The target is ferrous iron transport protein A (FeoA) from Bacteria, a small protein that works alongside the membrane transporter FeoB in iron uptake. Everything here, structures and outcomes alike, is computed; nothing was measured in an assay, and whether any of these designs binds is unknown.

Target sequence: MEGRVVLLNGDMVGVRLNDSSYSVFRMIDQLKQVPVEIGDSFIGSLSTTGPQLLLHCRTQQWVEVRIKLARSQIAAKTKRFIRSSTPRLAH

Starting design: SYYQYRLQYLLNEFKRARTREEARRAFFEFIRVAREFVREMKEYFRREGDEEALRILDEYLRQFDELEREFERDFDKNEFYVIMQILILSFFG

The starting design is a 93-residue helical minibinder that meets the target with its second, third and fourth helices and nearby loops. Helix 2 lies against the target's helical segment, where the binder's F37, M41, Y44 and F45 pack around the target's F81, and the binder's E48 pairs with the target's R80. Helix 3 runs past the target's K77, I74 and L69. Helix 4 covers a strand surface, with the binder's V82, I83, I86 and L89 against the target's L7, Y22 and V24. The target's side of this interface mixes nonpolar patches with basic residues (R26, K68, K77, R80), and several binder acids sit opposite them.

Each mutant below was built on the baseline, meaning the best design so far. Its swaps were carried forward only if it was predicted to do better.

## Mutant 1: A53Y + E79N

Two helix 3 and helix 4 positions changed together. In the baseline, A53 packed on the target's K77, while E79 packed on M12 and K68 and formed salt bridges with R26 and K68. The double mutant was less likely to bind, by the model, so the starting design remained the baseline. The complex was not placed confidently enough to read new contacts. Asparagine has no charge to offer two basic residues, which may have contributed, but the pair cannot be separated here.

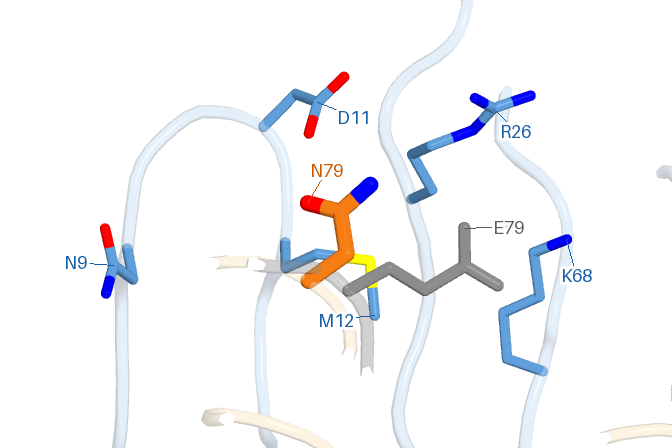
Close-up of E79N, with the old side chain in gray, the new one in orange and the target's N9, D11, M12, R26 and K68 in blue. Each close-up shows one of several predicted models, with close polar atoms joined by dashes; a bond that most other predictions lack is treated as absent in the text.

## Mutant 2: D50E

D50 sits in the loop between helices 2 and 3, where it formed salt bridges with the target's K77 and R80. The swap to glutamate left predicted affinity essentially unchanged, and the baseline stayed put. E50 kept both salt bridges. The likely reason is simple: the two side chains carry the same charge and differ only in length.

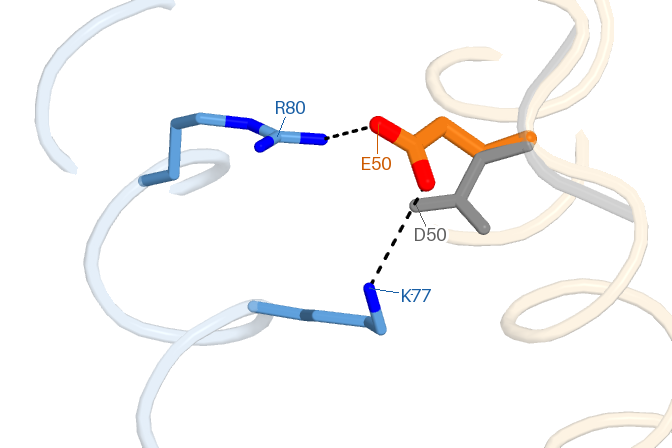
Close-up of D50E with the target's K77 and R80.

## Mutant 3: F45H + A53Y

F45, on helix 2, packed on the target's K77 and F81; A53, on helix 3, packed on K77. Changed together, they performed on a par with the baseline in silico, which was kept. H45 held K77 but let go of F81, while Y53 reached I74 as well as K77. Elsewhere, D50 lost its salt bridge with R80 and I56 its packing on I74, as V82 picked up N9. The larger tyrosine surface may have offset what histidine gave up.

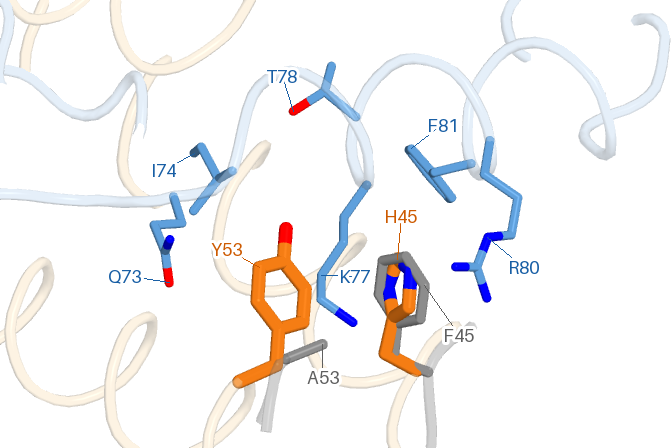
Close-up of F45H and A53Y with the target's Q73, I74, K77, T78, R80 and F81.

## Mutant 4: Q85V

Q85, on helix 4, packed on the target's L7. Replacing it with valine was predicted neither to strengthen nor to weaken binding, and the swap was not carried forward. V85 still packed on L7, and the neighboring V82 now touched it too. A nonpolar side chain suits a leucine, but glutamine was evidently already making adequate contact in the model.

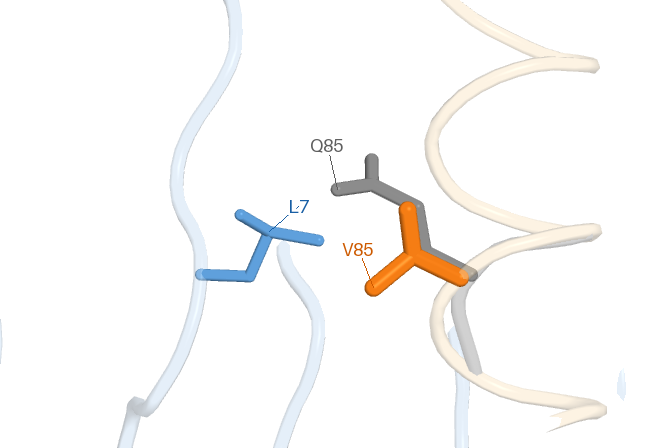
Close-up of Q85V with the target's L7.

## Mutant 5: F45L + L67F

Here F45, which packed on the target's K77 and F81, changed along with L67, a helix 3 residue that only grazed K68 and L69. No real difference in predicted affinity resulted, and the baseline stood. L45 kept K77 and lost F81; F67 settled more fully against L69. Around them, M41 gained K77, Y44 gained R80, and Y60's side chain hydrogen-bonded to the backbone of Q73, while E48 lost its salt bridge with R80. The gains and losses may simply have balanced.

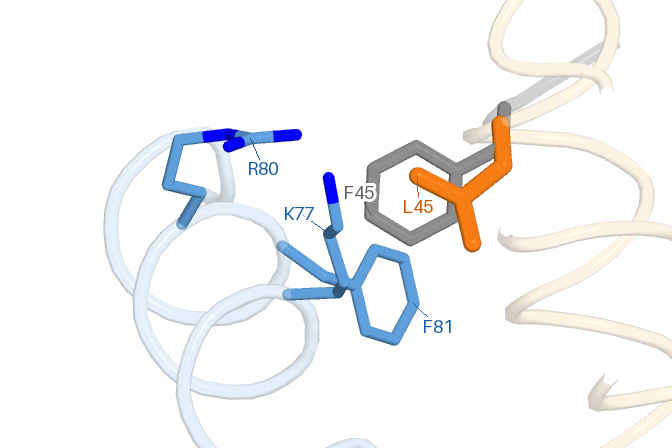
Close-up of F45L with the target's K77, R80 and F81.

## Mutant 6: Y81F + I83S

Both positions are on helix 4. Y81 lightly touched the target's N9, and I83 packed on V24. The mutant matched the baseline by the model's reckoning, so neither swap was kept. F81 still brushed N9, and S83 made only faint contact with V24 and L69. Meanwhile I56 gained packing on S72, and Q63 both packed on and hydrogen-bonded to R71. Serine offers little nonpolar surface, so those new contacts may have made up for it.

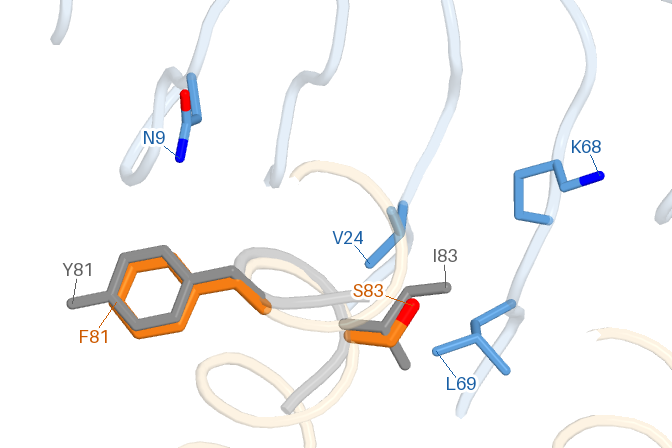
Close-up of I83S and Y81F with the target's N9, V24, K68 and L69.

## Mutant 7: E40A + Q85K

E40, on helix 2, had a slight contact with the target's F81; Q85, on helix 4, packed on L7. Predicted binding held level with the baseline, which was retained. A40 now packed on F81, and K85 stayed on L7, presumably through the nonpolar part of its long side chain. V82 also reached L7, Y60's side chain hydrogen-bonded to Q73's backbone, and S90 paired backbone to backbone with I74.

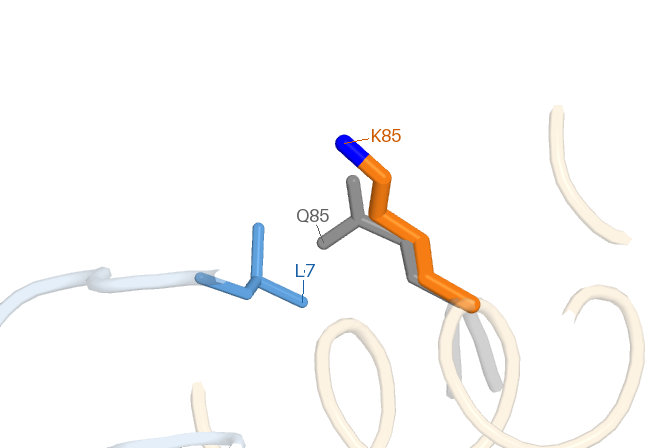
Close-up of Q85K with the target's L7.

## Mutant 8: E70A + S90T

E70, near the end of helix 3, formed a salt bridge with the target's K68. S90, late in helix 4, lightly touched Y22, I74 and A75. Together the swaps underperformed the baseline in silico, and both were dropped. A70 had no lasting contact with the target, whereas T90 kept the same light touches and added S72. Losing a charge partner for K68 is a plausible cause, though threonine's extra bulk was not tested separately.

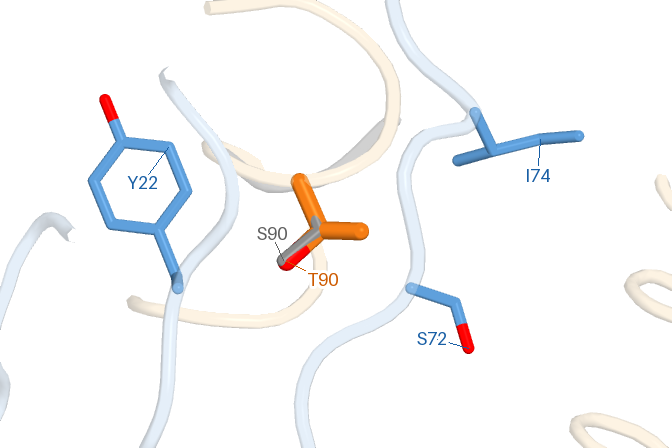
Close-up of S90T with the target's Y22, S72 and I74.

## Mutant 9: F92L

F92, near the binder's C-terminus, packed on the target's T78 and I82. With leucine there, the model saw no meaningful change, and the baseline carried on. L92 only skimmed I82. F91's backbone hydrogen bond to T78 and V82's packing on V24 were also lost, while F37 gained I82 and Q63 gained T49 and A70. The smaller side chain covers less surface, a loss the new contacts may have offset.

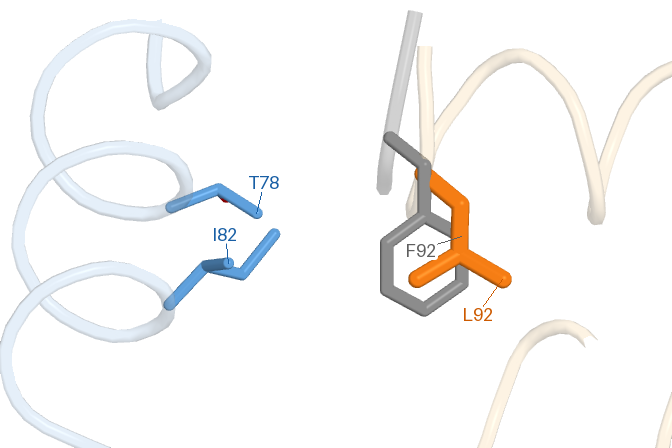
Close-up of F92L with the target's T78 and I82.

## Mutant 10: S1F

S1, in the loop at the N-terminus, packed on the target's I82. Phenylalanine at this position left the prediction where it was, and the baseline with it. F1 packed on the same isoleucine. Its large aromatic ring would be expected to suit a nonpolar neighbor, yet the contacts listed show no new partner.

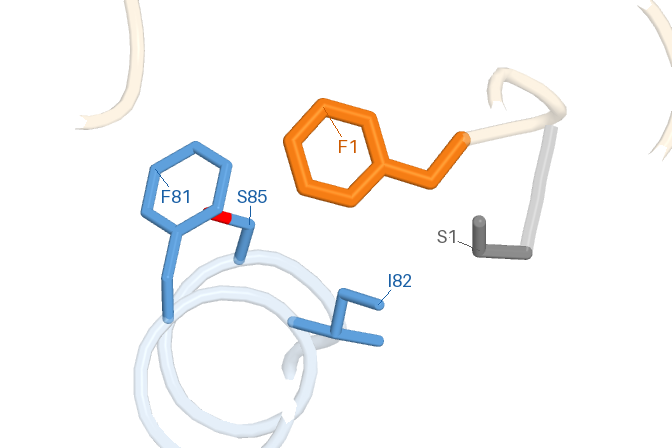
Close-up of S1F, the old binder laid onto the new pose, with the target's F81, I82 and S85.

## Mutant 11: E70W + I86T

E70 formed its salt bridge with the target's K68, and I86, on helix 4, packed on L7, G14, Y22, V24 and L69. The double mutant was predicted to weaken binding, and the baseline was unchanged. W70 packed on K68 without a charge to pair with it. T86 kept Y22, V24 and L69 but lost L7 and G14. Threonine is more polar than isoleucine and so a poorer match for this largely nonpolar pocket; either swap could be responsible.

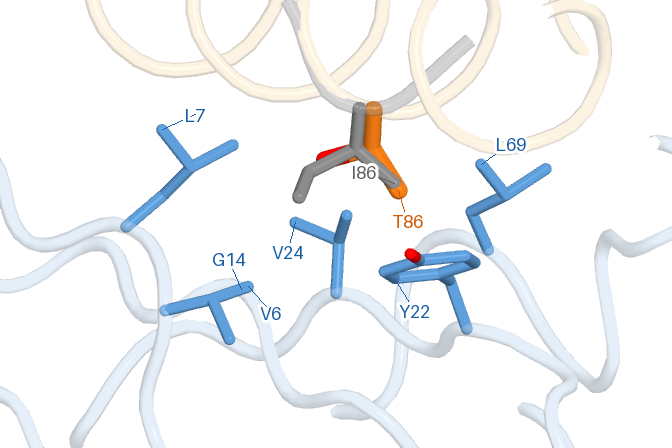
Close-up of I86T with the target's V6, L7, G14, Y22, V24 and L69.

## Mutant 12: D50Q

This mutant returned to loop residue D50 and its salt bridges with the target's K77 and R80, now with an uncharged glutamine. Predicted affinity neither rose nor fell appreciably, and aspartate stayed. Q50 merely brushed R80. The salt bridges were gone, yet the prediction did not suffer, so the charge at this position seems to have counted for little in this version of the binder.

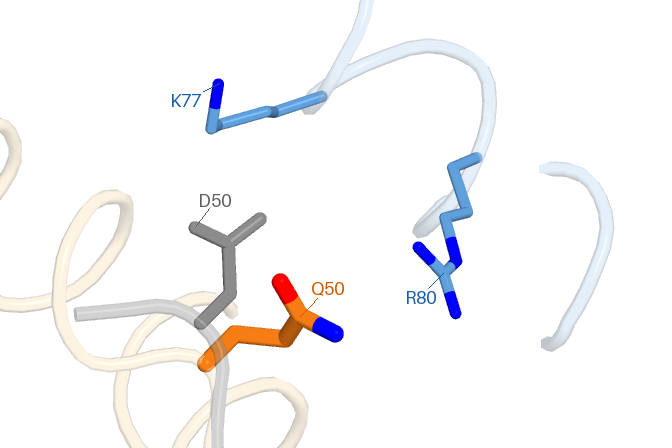
Close-up of D50Q with the target's K77 and R80.

## Mutant 13: Y44M

Y44, on helix 2, packed on the target's F81 and S84. Methionine in its place bound about as well as the baseline, by the model, and was not adopted. M44 kept F81 and lost S84. Farther away, F91's backbone hydrogen bond to T78 and F92's packing on T78 disappeared, while V82 gained N9. Both side chains offer ample nonpolar surface to F81, which may be what matters most here.

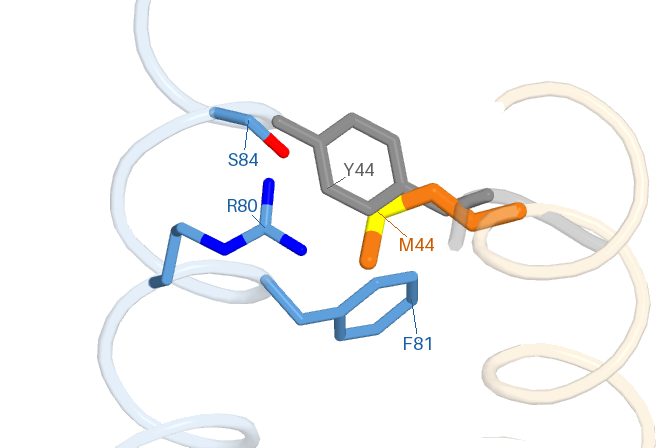
Close-up of Y44M with the target's R80, F81 and S84.

## Mutant 14: S1H + R69E

S1 packed on the target's I82; R69, on helix 3, had no lasting contact with the target. The pair came out even with the baseline, which remained in place. H1 still packed on I82, and E69 was as detached as the arginine before it. A charge reversal away from the modelled contacts would be expected to matter little.

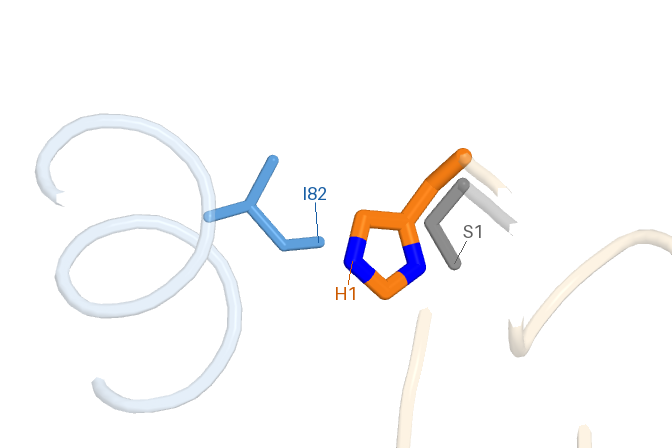
Close-up of S1H with the target's I82.

## Mutant 15: G93N

G93 is the binder's last residue, in the loop after helix 4, and it lightly touched the target's Y22. Asparagine made the design more likely to bind, by the model, and N93 became part of the baseline. The new side chain made light contacts with R16, Y22 and A75. Asparagine brings a polar side chain where glycine has none, but contacts this faint do not fully explain the gain.

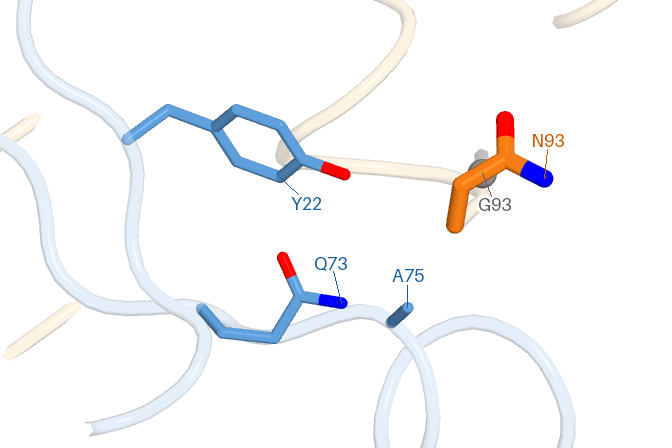
Close-up of G93N with the target's Y22, Q73 and A75.

## Mutant 16: D50E

The aspartate-to-glutamate swap was made again, this time with N93 present. D50 was still forming salt bridges with the target's K77 and R80. Now the mutant outperformed the baseline in silico, and E50 was carried forward alongside N93. Both salt bridges persisted. Q63 gained a hydrogen bond to R71, L87 packed on R71, and N93's backbone hydrogen-bonded to R16; E52's salt bridge with K77 and F91's packing on I74 were lost. The changed surroundings may account for the different result, but the contacts do not settle it.

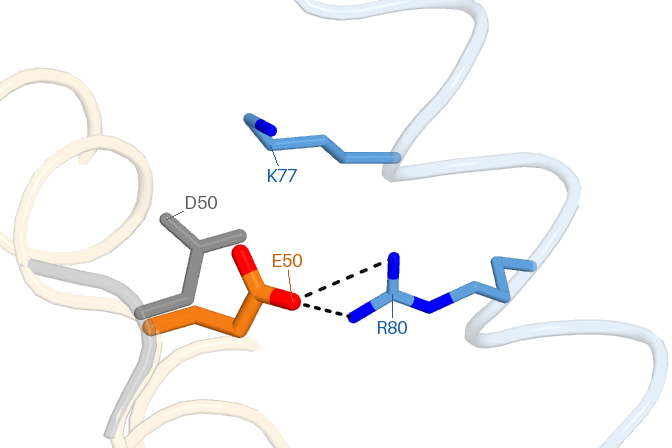
Close-up of D50E with the target's K77 and R80.

## Mutant 17: I56K + Q63K

Both swaps put lysine on helix 3. I56 packed on the target's S72 and I74, and Q63 packed on and hydrogen-bonded to R71. Predicted affinity increased by a wide margin, and both lysines joined the baseline. K56 kept I74 and its side chain hydrogen-bonded to the backbone of Q73; K63's did the same with the backbone of K68, and it packed on L69. E52 regained its salt bridge with K77, and Y60 hydrogen-bonded to S72. Some contacts were lost: F45 exchanged F81 for R80, E48 let go of R80, and E50 kept R80 but not K77. Long side chains that pair with backbone while still packing may explain the gain, though the lysines' shares are unknown.

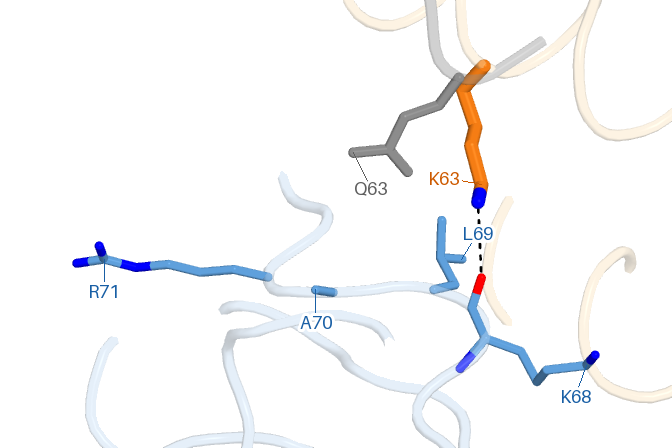
Close-up of Q63K with the target's K68, L69, A70 and R71.

## Mutant 18: I86Q

I86 packed on the target's L7, G14, Y22, V24 and L69. Glutamine there was predicted to weaken binding severely, and isoleucine stayed in the baseline. Q86 kept every one of those neighbors except L69, and its side chain hydrogen-bonded to the backbones of V15 and S23. I83 also gained V24. Those hydrogen bonds apparently did not repay the cost of placing a polar group in a mostly nonpolar pocket.

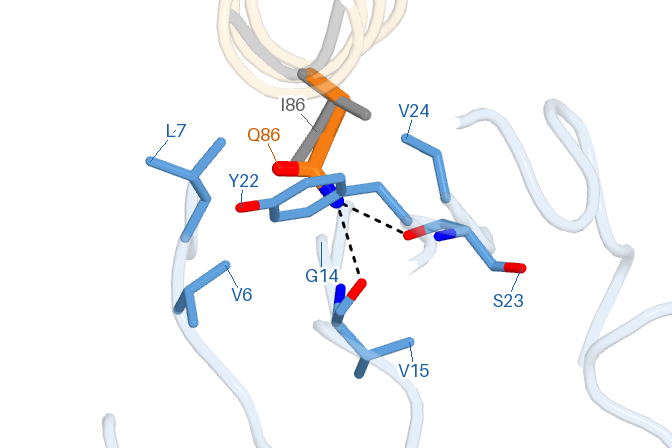
Close-up of I86Q with the target's V6, L7, G14, V15, Y22, S23 and V24.

## Mutant 19: F37V + S90P

F37, on helix 2, packed on the target's T78 and F81. S90 packed on and hydrogen-bonded to S72, with further hydrogen bonds from its side chain to S72's backbone and from its backbone to those of I74 and A75. The double mutant fell far below the baseline in predicted binding, and neither swap was kept. No confident placement emerged, so its contacts cannot be read. Proline lacks the backbone hydrogen that serine can donate, and valine has no aromatic ring; either could have contributed.

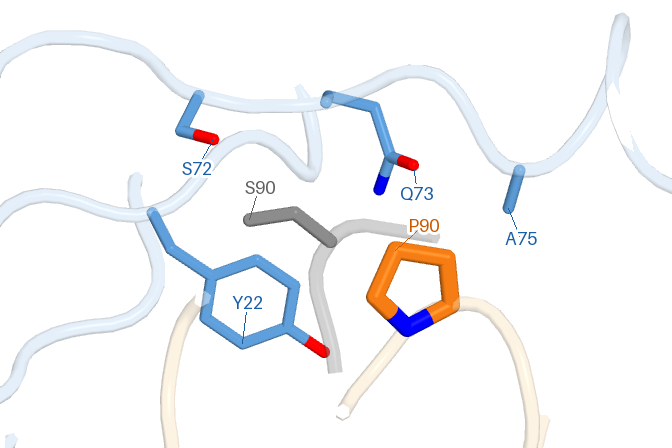
Close-up of S90P, the variant laid onto the earlier design's pose, with the target's Y22, S72, Q73 and A75.

## The final design and what this target wants

The best design overall was mutant 17, which carries D50E, I56K, Q63K and G93N. By the model, it is far more likely to bind than the starting design.

Final design: SYYQYRLQYLLNEFKRARTREEARRAFFEFIRVAREFVREMKEYFRREGEEEALRKLDEYLRKFDELEREFERDFDKNEFYVIMQILILSFFN

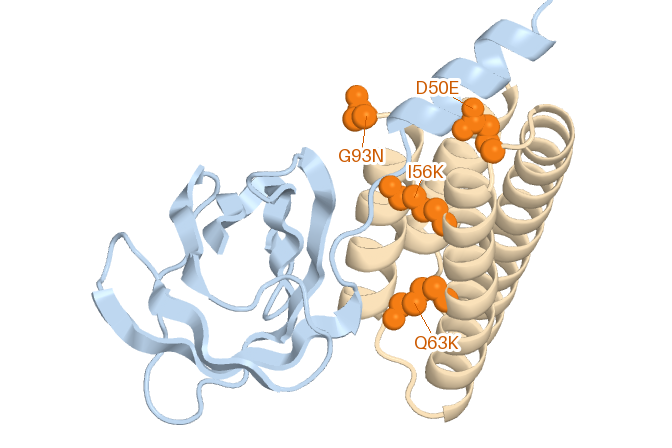
The whole final complex, with the target in pale blue, the binder in pale orange and the side chains that differ from the start as orange spheres.

The predictions favor a nonpolar side chain at position 86, facing the target's L7, Y22, V24 and L69. Glutamine alone was very costly there, and threonine appeared in a mutant that also fared worse. Around the target's F81, the binder's helix 2 supplies nonpolar and aromatic surface. Positions 44 and 45 tolerated substitutes, but F37 is best kept, since its only replacement came in a failing pair.

Along helix 3, lysines at 56 and 63 are favored as a pair, able to pack and to hydrogen-bond with the target's backbone. Glutamate at 50 helped only once asparagine was at 93; before that, glutamate and even uncharged glutamine were neutral. Asparagine is preferred to glycine at 93.

Acids facing the target's basic residues look worth keeping, with some doubt. Both mutants that lost E70 fared worse, but each carried a second swap, and E70's salt bridge is absent from the final modelled interface. The case for E79, opposite R26 and K68, is a little firmer: A53Y was neutral beside F45H but part of a worse mutant beside E79N.

Positions 1, 85 and 92 accepted varied side chains without clear gain. What the predictions warn against most is a polar group at 86. Proline at 90, where serine's backbone pairs with the target, is also best avoided, though its effect was never separated from that of F37V.